The target is YcfA.

Target sequence: MKSISGKEFAKILEQNGWQLLRINGSHHIYGKPNNPARISVPIHGNQALKPGLLRYFLKVANLTDNDL

Starting minibinder sequence: DEGDEIIAILAFMETIITVFLPDEYEDEFDEAFDGSKEKILKMLRKFIQEAVKKNPEFAEVLKKNGLTPNTPFEELKNNKDIQKLIAAIAKNQ

The predicted pose of the binder on its target:
């Protein structure tokens, strides 16, 4: 699985219909219309997301490695 | 499978935090990804307890439905009144 930052993943979410709802400190909260799930992306410059967290986010967003 | 169940628990915890709790709980949530299922469920119970303390309307929904923070995850997740409350608050975010 590719290593990507929170900033990079946030762009991928936006490309896939997820919208930024608010920013809570370092966390950018994303939602998608007609979807109750929320994705809280930690954004710390260009720091890569933990692999486990990225895998979790992909599952919730119904995305795969091919979308990265 | 167990991976899908863990993801469902984590997604519910994230929903509880984003709907009912201050942003400081997001940092604690980030620590869940190194944890066992038992640790993750313990963390969910803590977050439900905090949500009850901070949100009278959530406390009332649990009370009305005979639910507590110790109620099994699937029963909490699948409760229609909890789902309805979450959806109503999420619409306004």

The structures described here are computed, and every statement about binding is drawn from them rather than from an experiment.

## Mutant 1: I7K

I7K, in the binder's first helix, reduces predicted binding. Neither the starting design nor this mutant can be placed reliably on the target, so there are no contacts to explain the difference. The starting design remains the template, the best design so far, on which the next mutant is built.

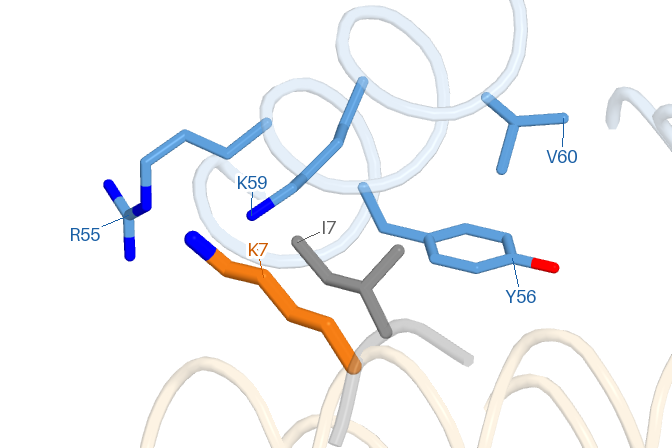
I7K near target Y56, K59 and V60, with the old side chain in gray, the new one in orange and target residues in blue. In every panel, a dashed line is a polar contact in that particular model; a bond that most other predictions lack is treated as absent in the text.

## Mutant 2: I7F/A11K

The paired substitution I7F/A11K improves predicted binding, and a well-defined complex appears. Binder F7 lies against Y56, K59 and V60 on a target helix, while binder K11 only grazes target A37 and Y56. A phenyl ring plausibly suits this patch, since even lysine offers a nonpolar stem, but the gain cannot be assigned to either substitution alone. Both enter the template.

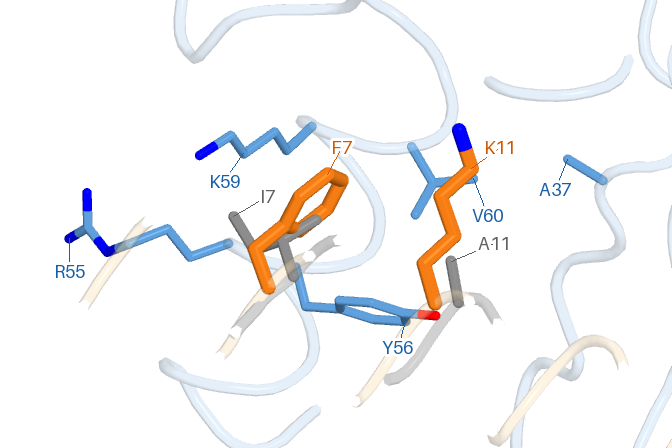
I7F/A11K with target A37, Y56, K59 and V60.

## Mutant 3: Q93H

With Q93H at the binder's C-terminus, predicted affinity is lower. The glutamine hydrogen-bonds to target R38, whereas the histidine just brushes target R22. Binder A90 also loses its hold on target P36 and R38. Contacts shift in the second helix too, with some gains, but these apparently do not make up for releasing the binder's tail from this target loop.

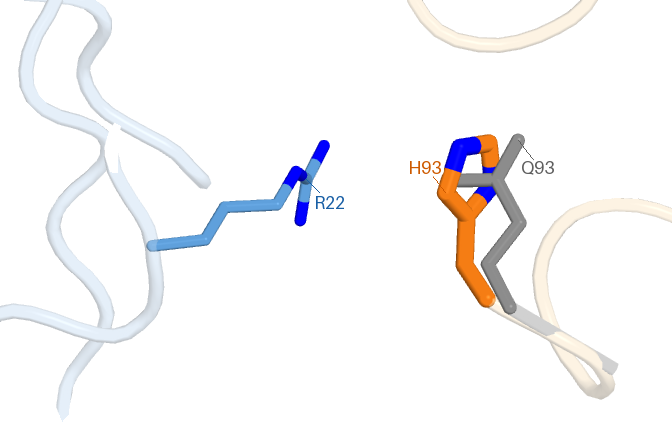
Q93H near target R22, with the old binder overlaid on the new pose.

## Mutant 4: F7N

The F7N mutant is predicted to bind more weakly. Where the ring covered target Y56, K59 and V60, there is now a small polar amide, and the binder no longer has a dependable placement. Since binder K11 is still present, that lysine is not sufficient, and nonpolar contact at position 7 probably matters.

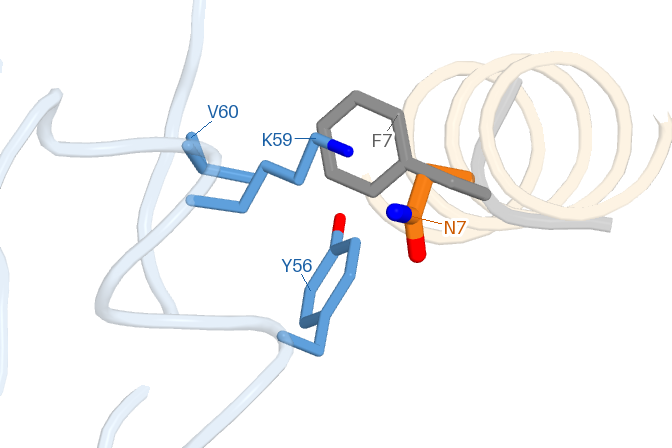
F7N with target Y56, K59 and V60.

## Mutant 5: K11G

K11G also reduces predicted binding. The lysine makes only glancing contact with target A37 and Y56, yet without it the whole pose becomes uncertain. Such light contacts hardly explain this. Glycine's flexibility may destabilize the first helix, so the result need not mean that lysine itself is required.

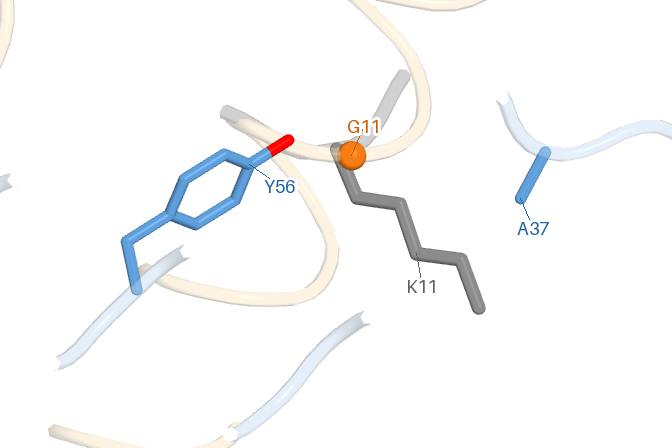
K11G with target A37 and Y56.

## Mutant 6: F29Y

Predicted affinity falls with F29Y, in the binder's second helix. The phenylalanine rests against target Y56, and the tyrosine hydrogen-bonds to it instead, while binder E26 gains a hydrogen bond to target S40. A new hydrogen bond is not automatically a gain: the hydroxyl must give up water to form it, and may disturb the fit between the rings.

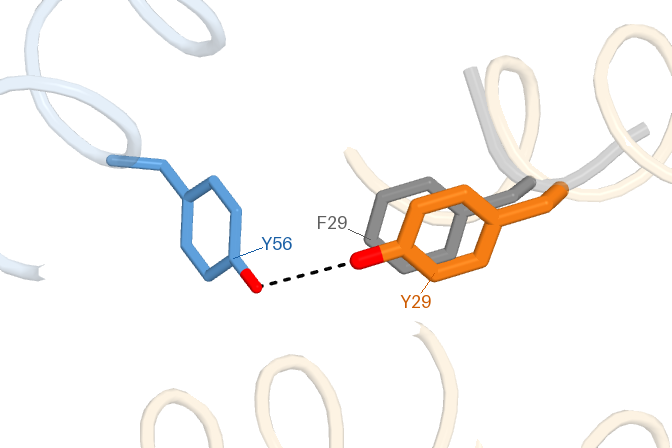
F29Y with target Y56.

## Mutant 7: D30V

D30V lowers predicted affinity. It exchanges a hydrogen bond to target H27 for nonpolar contact with target L53. Other contacts appear, including a salt bridge from binder E31 to target K50, but binder E14, T18 and E26 lose hydrogen bonds to target S40, R22 and N24, respectively. The aspartate may help hold the binder in register with the target's strands, so the template keeps it.

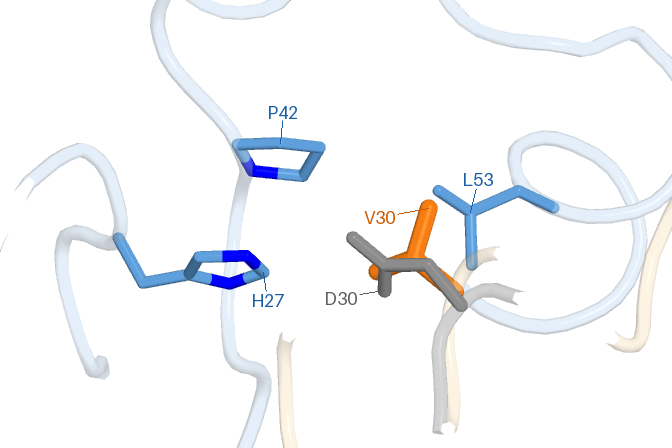
D30V with target H27, P42 and L53.

## Mutant 8: L10V

Predicted binding is reduced by L10V, in the first helix. The leucine sits against target Y56, which also forms a hydrogen bond with its backbone. With valine, no reliable arrangement of the complex emerges. Valine is shorter and less favorable in helices, and either property could undermine the contact.

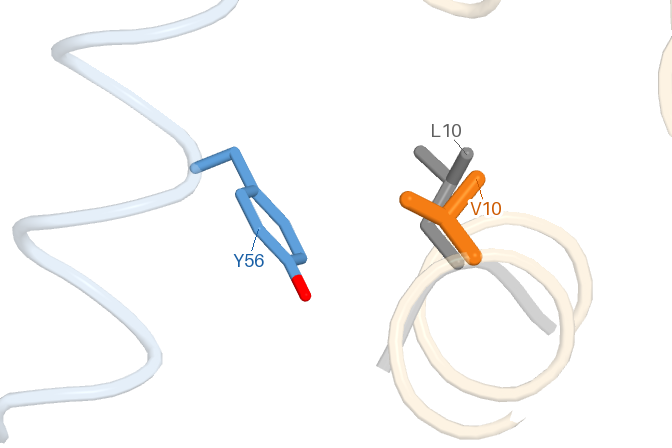
L10V with target Y56.

## Mutant 9: D23F

D23F, in the second helix, leaves predicted binding essentially unchanged. The aspartate touches and hydrogen-bonds to target N24. The phenylalanine lies across target R22 and N24, with a backbone hydrogen bond to the latter. The ring seems to return about as much as the carboxylate provided, and the template keeps D23.

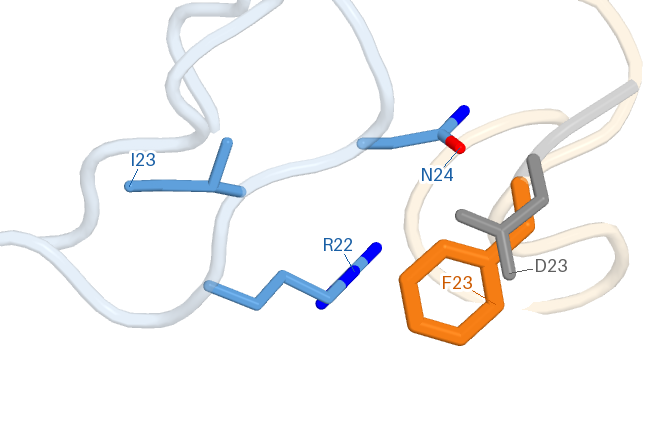
D23F with target R22, I23 and N24.

## Mutant 10: E26L

The E26L mutant is predicted to bind far more tightly. The glutamate, in the second helix, hydrogen-bonds to target N24 and leans on target H27. Leucine gives up that bond and settles against target H27 and S40. Meanwhile, binder E14 gains a hydrogen bond to target S40 and loses its packing against target Y56.

A likely explanation is that position 26 becomes sheltered from water in the complex. Burying a charge is costly, whereas burying leucine is favorable, even beside polar residues, and leucine leaves the serine free to bond with another partner. E26L joins the template.

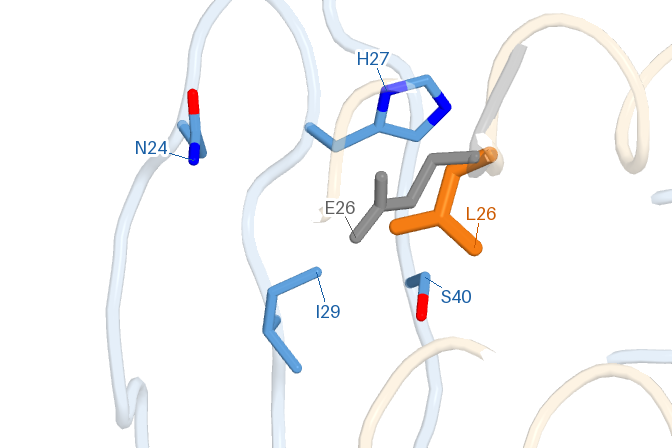
E26L with target N24, H27, I29 and S40.

## Mutant 11: F7V

Predicted affinity holds steady with F7V. Valine still meets target Y56 and K59 but, unlike phenylalanine, does not reach V60. Binder K11 now contacts target V60 and makes a backbone hydrogen bond to Y56, and binder E14 touches target I39. These adjustments may compensate for the smaller side chain. With no clear advantage to valine, F7 stays.

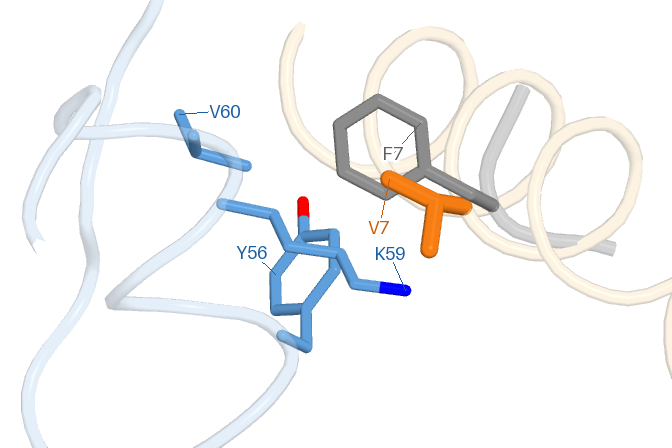
F7V with target Y56, K59 and V60.

## Mutant 12: V19F

V19F, in the first helix, raises predicted affinity. The valine has no consistent contact with the target, but phenylalanine reaches target R38. Aromatic rings pair well with arginine's flat, charged end and its nonpolar stem. That contact apparently outweighs the loss of the backbone hydrogen bond between binder A90 and the same arginine, and V19F is carried forward.

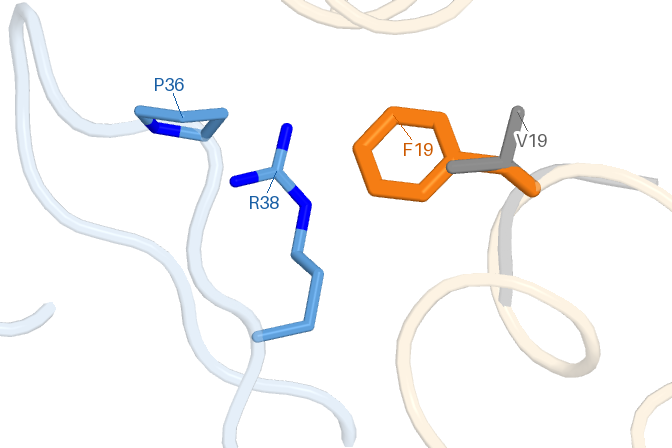
V19F with target P36 and R38.

## Mutant 13: F7L

The F7L mutant is predicted to bind more weakly than the updated template. As with valine, contact with target Y56 and K59 persists, and binder K11 takes over target V60. This time, however, binder D4 loses its salt bridge to target K59, which may account for the decline. Size alone does not, since the smaller valine was tolerated, although that was before V19F.

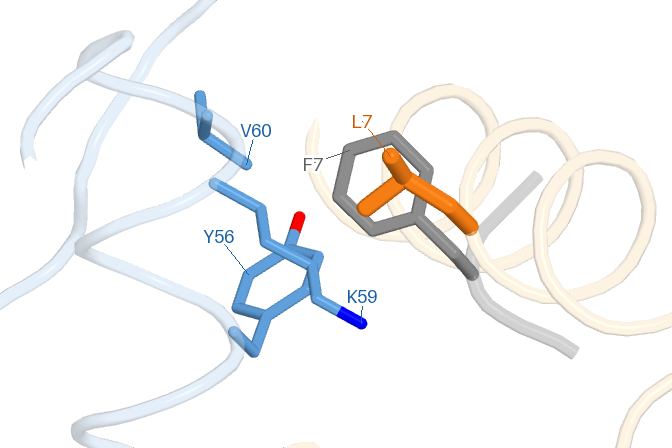
F7L with target Y56, K59 and V60.

## Mutant 14: F33G

F33G, in the second helix, makes little difference to predicted binding. The phenylalanine covers target G52, L53 and Y56, and glycine keeps none of these contacts. Binder D30 and E31 gain contact with target L53 and K50, respectively, perhaps offsetting the loss. A residue can evidently touch a broad patch while contributing little overall. The template is left as it is.

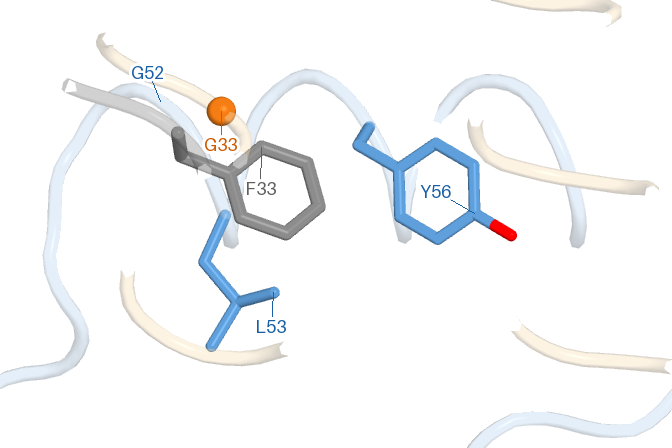
F33G with target G52, L53 and Y56.

## Mutant 15: F33Y

With F33Y, predicted affinity is again about the same. Tyrosine retains the contacts with target G52 and L53 but drops the one with Y56, and its hydroxyl finds no hydrogen-bonding partner on the target. This fits the idea that an aromatic ring here is accommodated without adding much, and the substitution is not adopted.

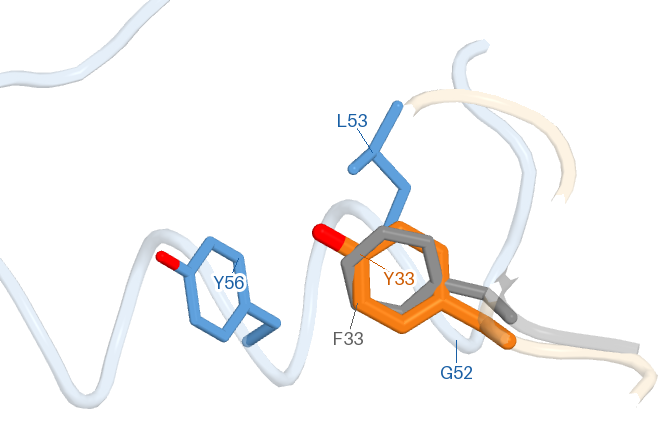
F33Y with target G52, L53 and Y56.

## Mutant 16: D23T

Predicted binding is unchanged by D23T. In the current template, the aspartate forms a salt bridge with target R22 and touches target N24. Threonine loses the salt bridge but hydrogen-bonds to N24, and binder D30 picks up contact with target L53. Acidic, aromatic and small polar residues have all fared similarly at position 23, suggesting a permissive site. D23 is retained.

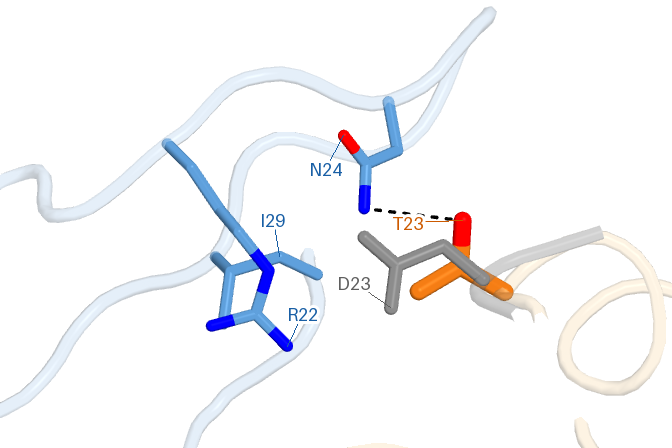
D23T with target R22, N24 and I29.

## Mutant 17: E14G

E14G, in the first helix, has no clear effect on predicted affinity. The glutamate hydrogen-bonds to target Y56 and to both the side chain and backbone of target S40. Glycine loses all of this, and the only new contact is between binder D30 and target L53. Those bonds may only just repay the cost of taking a carboxylate out of water. The template keeps E14.

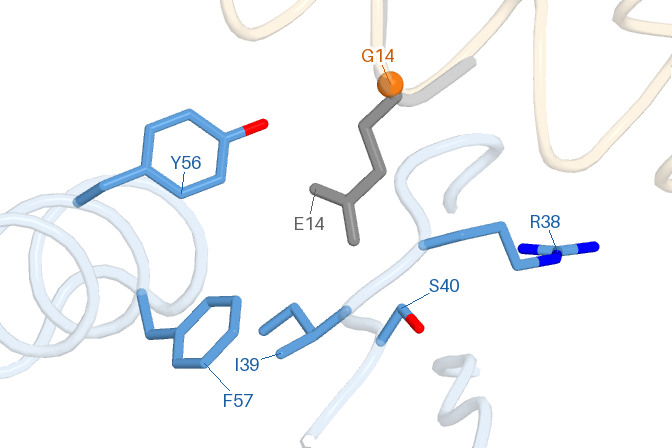
E14G with target R38, S40 and Y56.

## Mutant 18: E14D

The more conservative E14D reduces predicted binding. Aspartate touches and hydrogen-bonds to target Y56 but no longer reaches S40. New contacts from binder D23 to target N24 and from binder D30 to target L53 do not rescue it. The comparison with glycine suggests that keeping the charge without enough partners is worse than removing the side chain altogether.

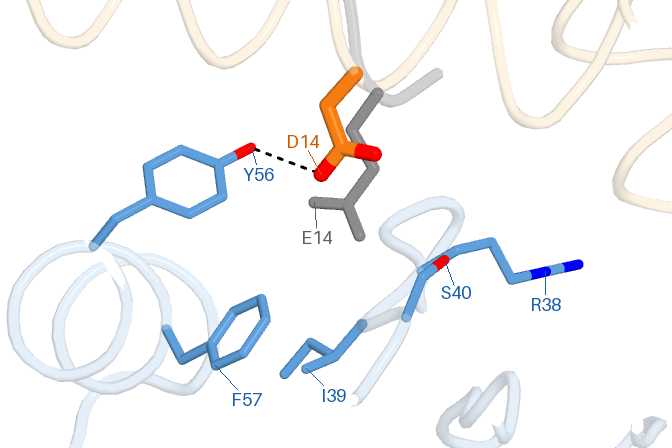
E14D with target R38, S40 and Y56.

## Mutant 19: F33I

F33I improves predicted binding. Isoleucine meets the same target residues as phenylalanine, G52, L53 and Y56, while binder D30 gains a backbone hydrogen bond to target K50 and contact with L53. That last contact also appears in mutants that show no improvement, so it is unlikely to be the whole explanation. A compact, branched side chain may fit the target helix more closely than either ring while filling space that glycine leaves empty. F33I enters the template.

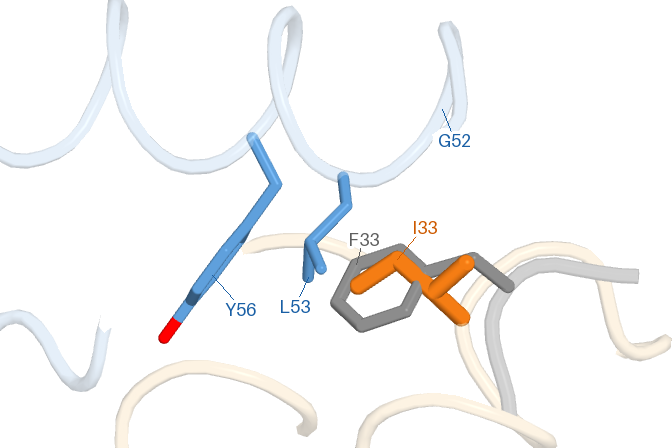
F33I with target G52, L53 and Y56.

## What YcfA wants from a binder

The best design carries I7F/A11K/V19F/E26L/F33I. It is predicted to bind far more tightly than the starting design, with a confidently modelled interface.

Final sequence: DEGDEIFAILKFMETIITFFLPDEYLDEFDEAIDGSKEKILKMLRKFIQEAVKKNPEFAEVLKKNGLTPNTPFEELKNNKDIQKLIAAIAKNQ

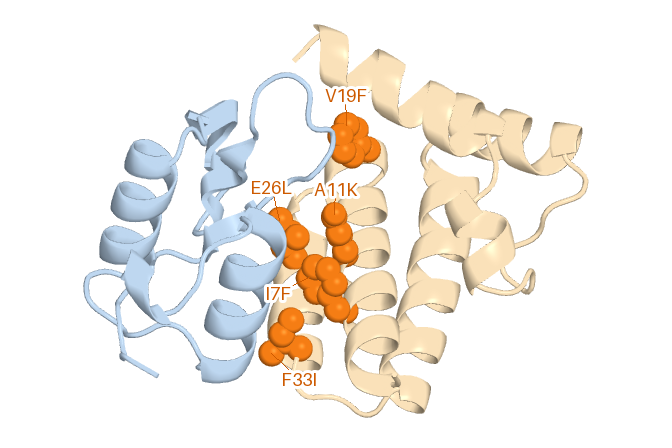
The final complex, with the target in pale blue, the binder in pale orange and side chains that differ from the start as orange spheres.

The predictions favor nonpolar coverage of the target helix around Y56. Binder F7, L10, F29 and I33 all meet this tyrosine, with F7 extending to target K59 and V60, and I33 to target G52 and L53. Shape matters as well as hydrophobicity: valine can stand in at position 7 where leucine does less well, and isoleucine is preferred to the aromatic residues at 33. On the target's strands, the predictions strongly favor leucine over glutamate at binder position 26, against H27 and S40. They also favor a ring at position 19, against R38 in the target loop.

Among the polar residues, the predictions support keeping binder D30 for target H27 and binder Q93 for target R38. Binder D4 and E31 form salt bridges to target K59 and K50, though neither was varied. Position 23 is tolerant, and position 14 accepts either a glutamate long enough to reach target S40 or a glycine.

The changes to avoid, by these predictions, are lysine or asparagine at binder position 7, shortening L10 to valine, glycine at 11, aspartate at 14 and an added hydroxyl on F29.